Scientist: The target is BMA-MXL-2, isoform b, a nematode protein related to the Max-like helix-loop-helix transcription factors. The binder is a small three-helix protein.
Target sequence: MSSNSSPETRGGSRDSKNSPDSTDRKKATHLRCERQRREAINIGYQELKELLPSSFSPIGCKTTNAAILFRAADYLNQLKKEEENLNETLSQLAAQVSALELIAKQYENMAVNSCTSNKSSIQCQIIQAFLDSCFASFRRQVNVSSLQSVIETLLPWVEIVDYDKISRDTLDAVYKC
Starting binder: MSEKEELAEELEEVEGELLRRLERADSPQSVLKAAVSLFAFPMLTAYVFRMIERGEFTPEDREVVRRALREFRRG

The predicted pose of the binder on its target:
């Protein structure tokens, strides 16, 4: 029965505000809505509190809901920082993989060209063993996460690499029977 | 001449110098240092060209590379 929405009744009911009973009903409805709102807010605070780590140090003034909000804000900032650090680490690792893949392709092309000649088999073995030993040392000591880190670690690596170890590892790899 | 071609020429000049050091080396230490330098230099160049291919190579990066090239020439 909505066809006769004559403006004589606002809200569509005769329990309008024309009597003291209608004022009491408005007040009772307001109080019920307010309780429901407060209850939902308190449930939200409890759920947030349960998500927070329990290891936090004591807070001096212990207003439960305000303290929960401050702890949640701190924890979210902490998680944002952790996410940023992980993303940076992922980006650095991706750069390292890409650089090493390109370098590996260049040395694979060198090895394929050498290995197609049977007359240079021992020379190819020596070159491959030398490159393998250098690469093993390079992977441990050179940081390829950025151009700056490559330059800052590669140049010193050339000066301080253990030449005796590389020579021994190369000879061991070629002459190990 | 483009910036990429100019950089490629600078890299080839340094590689050539490192090869000449290997040819001139007359002690075990100098031979091994020259060989390790010839291993190390392509890794720098591969990294630089990867940055260029990805559009990530800046004028600041070029100055960093020029400093590194001077260090390779010094050694």
């Amino acid at each position: 029965m909505s066809s006769n929405s004559s403006p004589e009744t606002r809200g569509g009911s005769r329990d309008s505000k024309n009597s003291p009973d209608s004022t009491d009903r408005k007040k009772a409805t307001h109080l019920r809505c307010e309780r429901q709102r407060r209850e939902a807010i308190n449930i939200g605070y409890q759920e947030l509190k349960e998500l927070l780590p329990s290891s936090f140090s004591p807070i001096g003034c212990k207003t439960t809901n305000a303290a929960i909000l401050f702890r949640a804000a701190d924890y979210l900032n902490q998680l944002k920082k952790e996410e940023e650090n992980l993303n940076e680490t992922l980006s650095q690792l991706a750069a390292q993989v890409s650089a090493l893949e390109l370098i590996a392709k260049q040395y694979e092309n060198m090895a394929v060209n050498s290995c197609t000649s049977n007359k240079s088999s021992i020379q190819c073995q020596i070159i491959q063993a030398f490159l393998d030993s250098c690469f093993a040392s390079f992977r441990r000591q050179v940081n390829v996460s950025s151009l700056q880190s490559v330059i800052e670690t590669l140049l010193p690596w050339v000066e301080i690499v253990d030449y005796d170890k590389i020579s021994r590892d190369t000879l061991d790899a070629v002459y190990k029977c | 001449m483009s910036e990429k071609e100019e950089l490629a020429e600078e890299l080839e000049e340094v590689e050539g110098e490192l090869l000449r050091r290997l040819e001139r080396a007359d002690s075990p230490q100098s031979v091994l240092k020259a060989a390790v330098s010839l291993f190390a230099f392509p890794m720098l160049t591969a990294y630089v060209f990867r940055m260029i291919e990805r559009g990530e190579f800046t004028p600041e990066d070029r100055e960093v590379v020029r400093r590194a090239l001077r260090e390779f020439r010094r050694g």
Where on the target does it sit?

Colleague: On a mostly helical surface. Its greasy centre includes the target's Phe135, Phe138, Leu147, Ile151, Leu154 and Trp157, with Tyr163 and the acidic Glu159 and Asp164 at one edge. Binder helix 2, which includes residues 29 to 54, does most of the touching, and helix 3, around 61 to 72, adds a flank. Structures and binding changes alike are computed by a model, not measured at the bench.

Scientist: Start with Leu32→Ile, Ala40→Ile and Ala46→Leu, all in helix 2. Leu32 rests on the target's Tyr163, Ala40 on Leu154, and Ala46 just grazes Leu102. Would you expect them to destabilise the binder–target complex?

Colleague: Yes, strongly, by prediction. The starting design stays the working design. The variant has no reliable modelled pose, so its new contacts can't be read. Perhaps the extra bulk at the two alanines crowds a close-fitting helix.

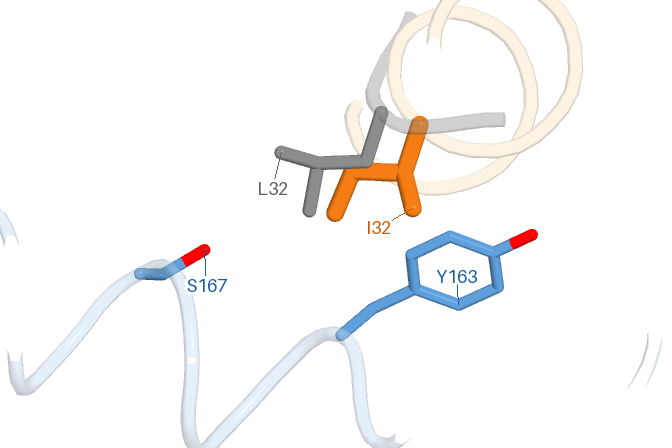
Close-up of Leu32→Ile, with the target's Tyr163 and Ser167; old side chain gray, new one orange, target residues blue. Only one of the repeated predictions is pictured each time, with dashes for its possible hydrogen bonds; a bond that most other predictions lack is treated as absent in the text.

Scientist: Next, Gln29→Arg, Ala35→Gly and Glu71→Thr. Gln29 has no steady contact, Ala35 lies on the target's Phe130, and Glu71, in helix 3, on Leu155. A step backward?

Colleague: No, a large step forward in predicted binding, and this becomes the working design. Arg29 now lies against the target's Tyr163, Gly35 only grazes Phe130, and Thr71 keeps Leu155. Arginine's longer reach may help, but the three substitutions arrive together, so none can claim the gain.

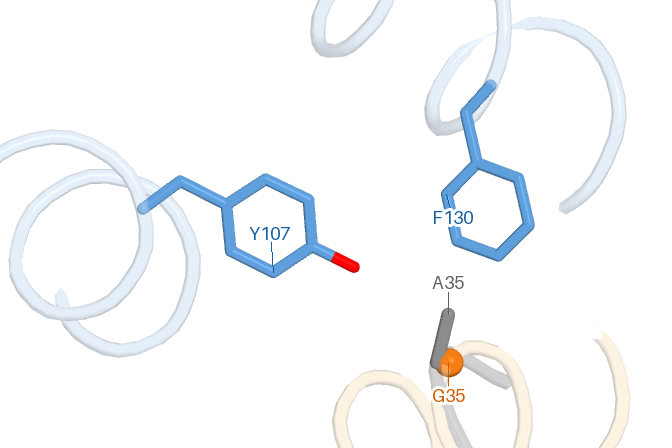
Close-up of Ala35→Gly, with the target's Tyr107 and Phe130.

Scientist: Now Met43→Thr, Leu44→Trp and Ala68→Trp. Met43 packs against the target's Ala99 and Phe138, Leu44 skims Leu147, Val150, Ile151 and Leu154, and Ala68, in helix 3, meets Ile151. Does this variant bind less or more avidly?

Colleague: Far less avidly, the model predicts, so the working design is unchanged. The pose is too uncertain to show new contacts. Threonine is shorter and more polar than methionine, and tryptophan is far bulkier than alanine; either could spoil the fit.

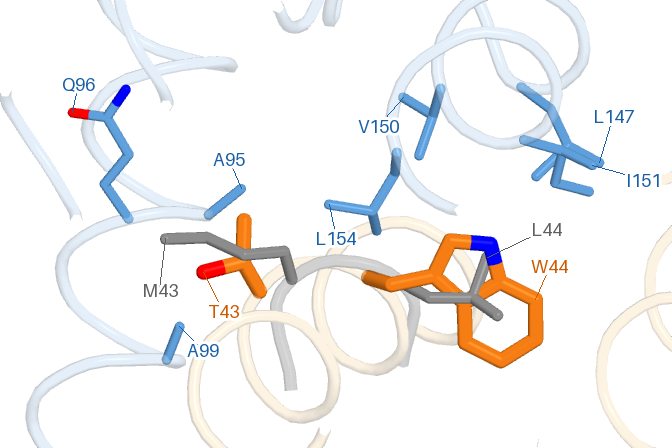
Close-up of Met43→Thr and Leu44→Trp, with the target's Ala95, Gln96, Ala99, Leu147, Val150, Ile151 and Leu154.

Scientist: Take Leu22→Glu, Leu44→Arg and Tyr47→Leu. Leu22, in helix 1, grazes the target's Met110, and Leu44 skims the same greasy patch as before. Tyr47 packs on Val144, Ser146, Leu147 and Val150, and its side chain hydrogen-bonds to the backbone of Ser145 and Ser146. Is the complex destabilised?

Colleague: Yes, a large predicted loss, and the variant is dropped. No dependable pose emerges. Two charges enter greasy surroundings, and leucine has no hydroxyl with which to replace tyrosine's hydrogen bonds.

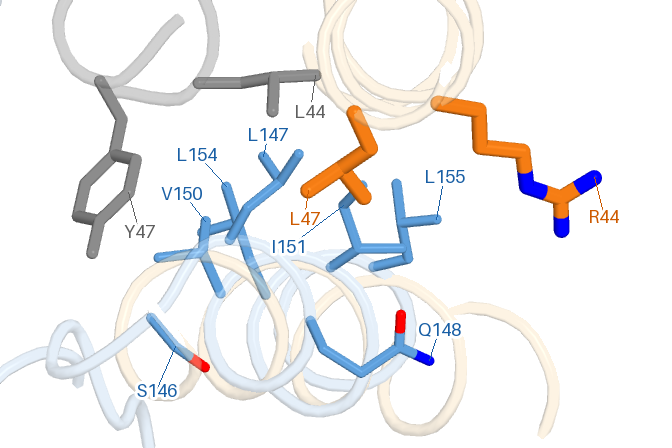
Close-up of Tyr47→Leu and Leu44→Arg, with the target's Ser146, Leu147, Gln148, Val150, Ile151, Leu154 and Leu155.

Scientist: Lys33→Ala, Phe39→Asn and Ala68→Trp? Lys33 forms a salt bridge with the target's Glu159 and packs on Tyr163. Phe39 is surrounded by Ile103, Leu131, Cys134, Phe135, Phe138 and Trp157. Ala68 sits on Ile151. Is that a step backward?

Colleague: Yes, predicted binding worsens greatly, and the working design holds. Its contacts can't be placed with confidence. Alanine cannot pair with Glu159, and asparagine is a polar group in a greasy pocket, so both are plausible causes.

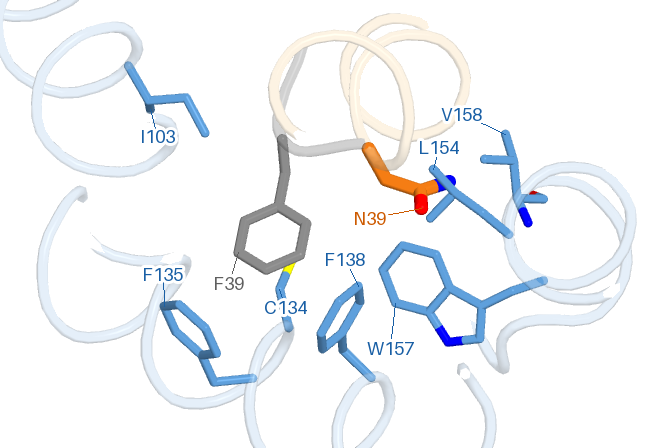
Close-up of Phe39→Asn, with the target's Ile103, Cys134, Phe135, Phe138, Leu154, Trp157 and Val158.

Scientist: Gly35→Gln, Ala46→Val and Val64→Phe make three side chains larger. Gly35 grazes the target's Phe130, Ala46 grazes Ala95 and Ser98, and Val64, in helix 3, packs on Ile151. Less or more avid?

Colleague: Much less avid, by prediction; not carried forward. Yet the new residues touch more: Gln35 reaches Phe130, Val46 meets Ser98 and Leu102, and Phe64 adds Gln148. Meanwhile Lys33 loses its salt bridge with Glu159, and Leu32 loses Ser167. The added bulk may be pushing better contacts aside.

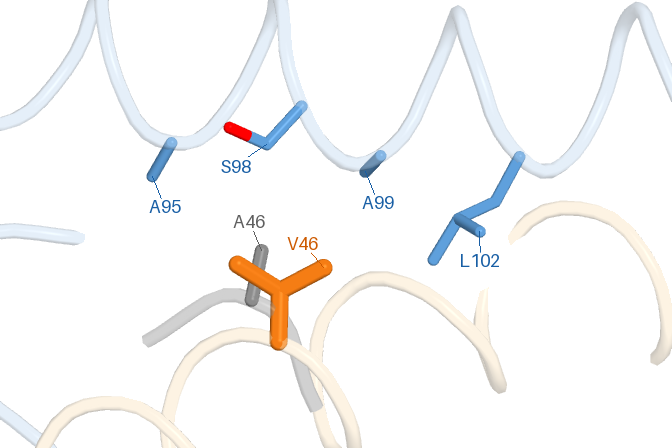
Close-up of Ala46→Val, with the target's Ala95, Ser98, Ala99 and Leu102.

Scientist: Lys33→Gly, Phe39→Leu and Ala68→Ser touch the same three positions as an earlier variant: the Glu159 salt bridge, the aromatic pocket and the Ile151 contact. Would they destabilise the complex?

Colleague: Yes, markedly, according to the model, and the working design stands. The pose is again unclear. Glycine removes the charge, and leucine, though greasy, lacks phenylalanine's aromatic ring.

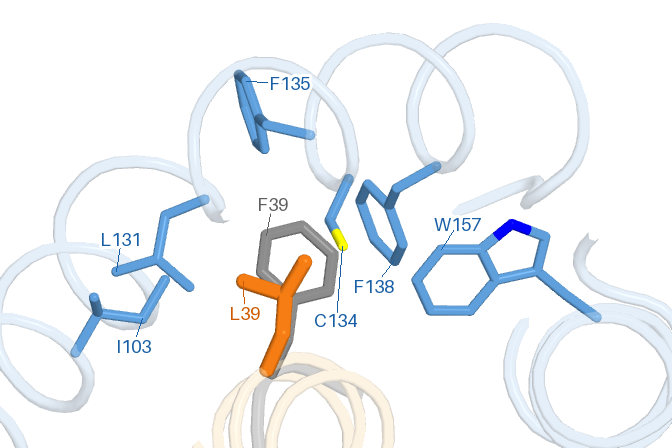
Close-up of Phe39→Leu, with the target's Ile103, Leu131, Cys134, Phe135, Phe138 and Trp157.

Scientist: Val36→Thr, Phe39→Val and Ala68→Leu? Val36 packs on the target's Trp157, Val158, Val161 and Tyr163; Phe39 and Ala68 are as before. Backward?

Colleague: Backward, and by a wide predicted margin, so nothing changes. No trustworthy contacts can be listed. Valine fills less space than phenylalanine, and threonine brings a polar hydroxyl to a greasy contact.

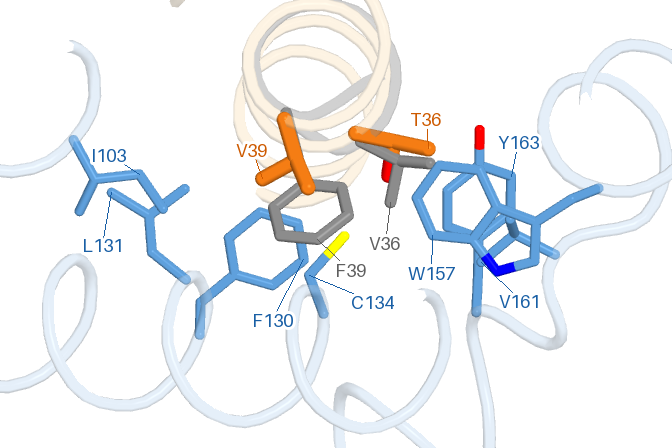
Close-up of Phe39→Val and Val36→Thr, with the target's Ile103, Phe130, Leu131, Cys134, Trp157, Val161 and Tyr163.

Scientist: Then Leu32→Phe, Phe39→Pro and Leu44→Phe. Leu32 packs on the target's Tyr163 and Ser167, Phe39 fills its pocket, and Leu44 skims Leu147 to Leu154. Is this one more or less avid?

Colleague: Far less avid, as modelled, and it is set aside. The interface can't be resolved. Proline tends to disrupt a helix and also removes the aromatic ring, which makes it a likely contributor.

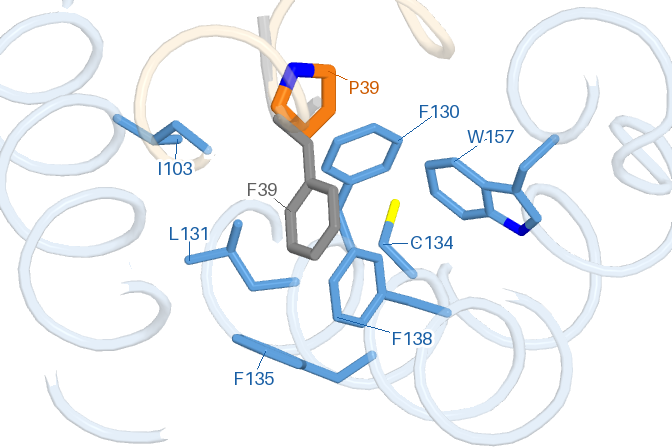
Close-up of Phe39→Pro, with the target's Ile103, Phe130, Leu131, Cys134, Phe135, Phe138 and Trp157.

Scientist: Leu22→Glu, Leu38→His and Phe57→Trp are more peripheral. Leu22 grazes the target's Met110, Leu38 has no steady contact, and Phe57, in a loop, grazes Leu147. Does the complex suffer?

Colleague: Yes, the predicted destabilisation is large, and the working design remains. Glu22 touches nothing steadily, His38 grazes Gln106, and Trp57 still grazes Leu147. Elsewhere, Tyr47 loses its hydrogen bond to Ser145's backbone and Thr71 loses Leu155. The direct contacts alone don't explain so big a drop.

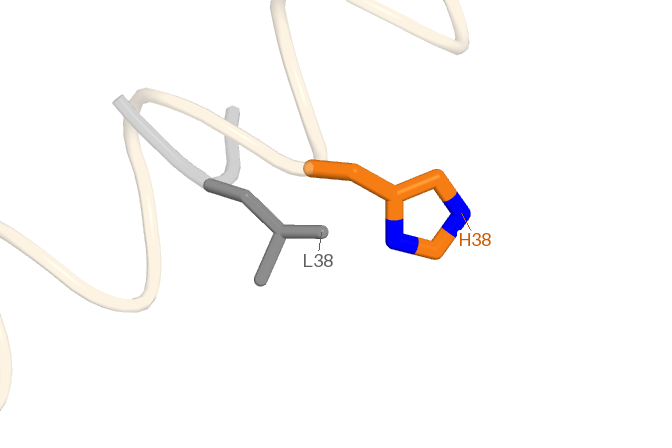
Close-up of Leu38→His, with no target residue near enough to be drawn.

Scientist: Gly35→Met, Phe39→Ile and Arg50→Asp? Gly35 grazes the target's Phe130, Phe39 is in its pocket, and Arg50 grazes Ser91 and Ala94. A step backward?

Colleague: Yes, a long one in the predictions, so the variant goes no further. Its pose is not dependable. Isoleucine is greasy but not aromatic, and methionine puts bulk where glycine had none.

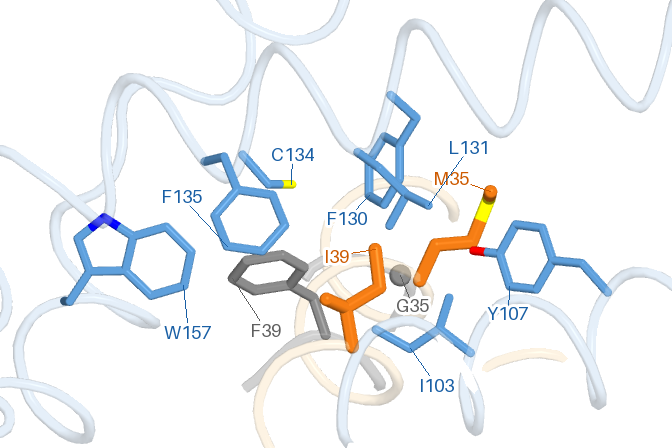
Close-up of Phe39→Ile and Gly35→Met, with the target's Ile103, Tyr107, Phe130, Leu131, Cys134, Phe135 and Trp157.

Scientist: Val36→Thr returns, with Leu44→Arg and Arg54→Asn. Val36 packs on the target's Trp157, Val158, Val161 and Tyr163, Leu44 skims its greasy patch, and Arg54 grazes Ser91. More avid or less?

Colleague: Much less, by prediction, and the working design is kept. New contacts are unreadable. Threonine's polarity and arginine's charge both suit greasy neighbours poorly, though the set doesn't separate them.

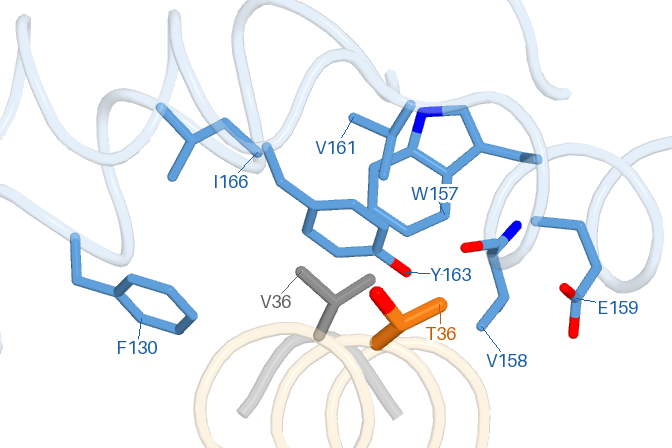
Close-up of Val36→Thr, with the target's Phe130, Trp157, Val158, Glu159, Val161, Tyr163 and Ile166.

Scientist: Ala40→Gly, Met43→Phe and Phe57→Tyr? Ala40 packs on the target's Leu154 and Trp157, Met43 on Ala99 and Phe138, and Phe57 grazes Leu147. Destabilising?

Colleague: Yes, heavily, the model expects, so it is not adopted. Gly40 only grazes Leu154 and Trp157, Phe43 keeps Phe138 but loses Ala99, and Tyr57 leaves Leu147. Glycine offers no side chain to pack and makes a helix more flexible, which may contribute.

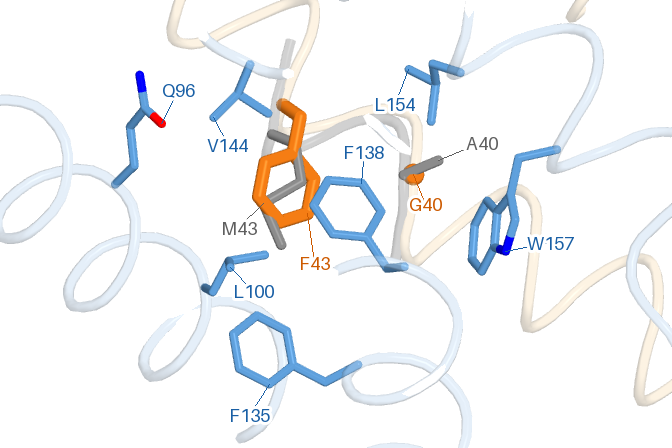
Close-up of Met43→Phe and Ala40→Gly, with the target's Gln96, Leu100, Phe135, Phe138, Val144, Leu154 and Trp157.

Scientist: Lys4→Asp, Ile52→Val and Val64→Asp. Only Val64 touches the target, at Ile151. Is that a step backward?

Colleague: No, a clear step forward in predicted binding, and this is the new working design. Asp64 merely grazes Ile151, positions 4 and 52 still touch nothing, and Arg50 gains a hydrogen bond to the target's Ser98. The contacts don't settle which substitution helps.

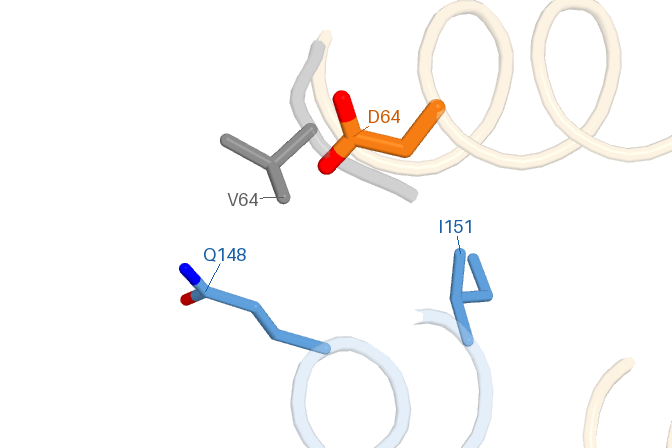
Close-up of Val64→Asp, with the target's Gln148 and Ile151.

Scientist: Phe39→Trp, Met43→Leu and Met51→Leu keep everything greasy. Phe39 now touches the target's Met110, Leu131, Cys134, Phe135, Phe138 and Trp157; Met43 touches Ile103, Gln106, Tyr107, Met110 and Phe138; Met51 touches Leu147. Less or more avid?

Colleague: Far less avid, by prediction, and the working design survives. Trp39 keeps much of the pocket but loses Leu131 and Met110. Leu43 keeps Phe138 but loses Ile103, Gln106, Tyr107 and Met110, while Leu51 holds Leu147. Greasiness alone seems insufficient; size and shape probably matter too.

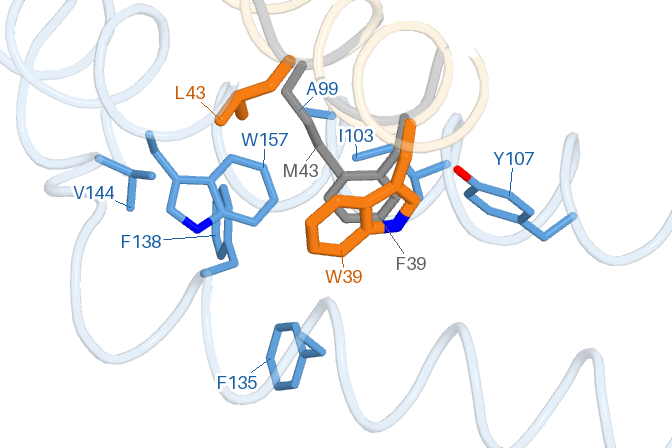
Close-up of Phe39→Trp and Met43→Leu, with the target's Ala99, Ile103, Tyr107, Phe135, Phe138, Val144 and Trp157.

Scientist: Lys33→Ser, Met43→Tyr and Phe57→Met? Lys33 has its salt bridge with the target's Glu159 and packs on Tyr163, Met43 has the contacts you just described, and Phe57 grazes Leu147. Is the complex weakened?

Colleague: Yes, greatly, in the model's view, and the variant is passed over. The binder shifts. Ser33 still packs on Tyr163 but has no charge for Glu159, Tyr43 touches only Phe138 and Val144, and Arg50 loses its hydrogen bond to Ser98. The lost salt bridge is one plausible cause.

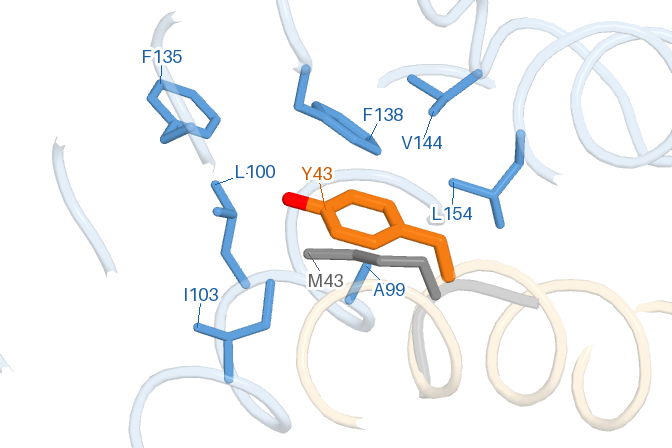
Close-up of Met43→Tyr, with the target's Ala99, Leu100, Ile103, Phe135, Phe138, Val144 and Leu154.

Scientist: Pro42→Val comes alone, in helix 2. Pro42 packs on the target's Gln106 and Met110. Would it be a step backward?

Colleague: No, a clear predicted step forward, and it is carried forward. The binder shifts, and Val42 packs on Gln96 instead. Some contacts disappear, including Tyr47's hydrogen bond to Ser145's backbone, so contacts alone don't explain the gain. Valine probably suits the middle of a helix better than proline.

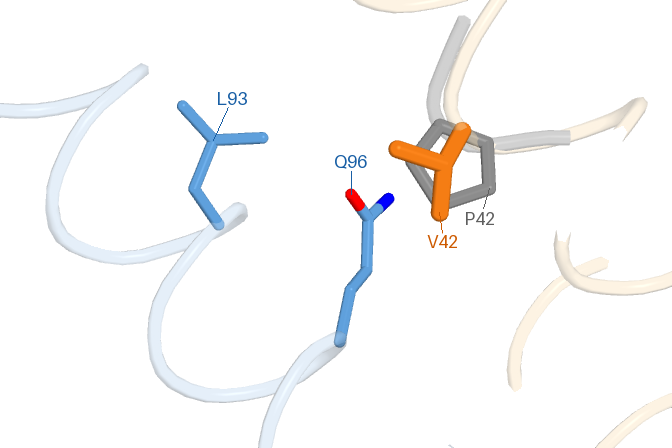
Close-up of Pro42→Val, with the target's Leu93 and Gln96.

Scientist: So which design finishes best?

Colleague: That Pro42→Val variant, predicted to be far better than the start. It carries Asp4, Arg29, Gly35, Val42, Val52, Asp64 and Thr71.
Final binder: MSEDEELAEELEEVEGELLRRLERADSPRSVLKAGVSLFAFVMLTAYVFRMVERGEFTPEDREDVRRALRTFRRG

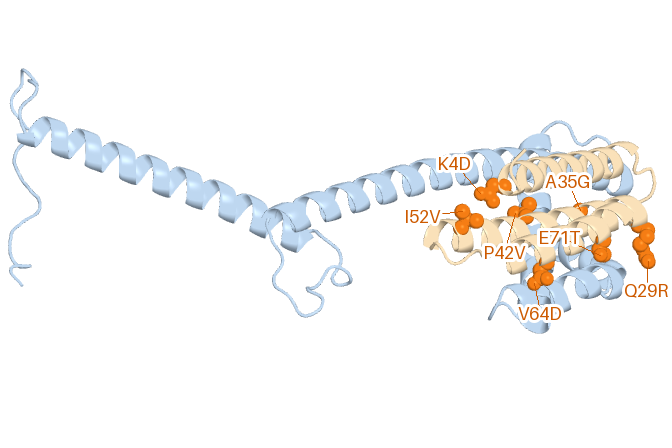
The whole final complex, target pale blue and binder pale orange, with side chains that differ from the start as orange spheres.

Scientist: What does this target want from a binder?

Colleague: The predictions favor a greasy, well-fitted helix 2. At 39 they favor phenylalanine: asparagine, leucine, valine, proline, isoleucine and tryptophan all appear in losing sets, though never alone. Methionine at 43 and valine at 36 look worth keeping on similar evidence. Tyr47 suits its spot by combining greasy packing with hydrogen bonds to the target's backbone.

At the edge, positive charge fits: Lys33 pairs with the target's Glu159, and in the final model Arg29 pairs with Asp164. Small residues look safest at 35, 40 and 68, where every larger replacement tried at 40 or 68, and glutamine or methionine at 35, came in a losing set. But smaller isn't always better, since glycine at 40 also did.

Avoid charge at 44, where leucine faces greasy residues, and avoid proline within helix 2. Only Pro42→Val was tested by itself; the other lessons come from grouped substitutions and remain tentative. Whether any of these designs really binds is unknown.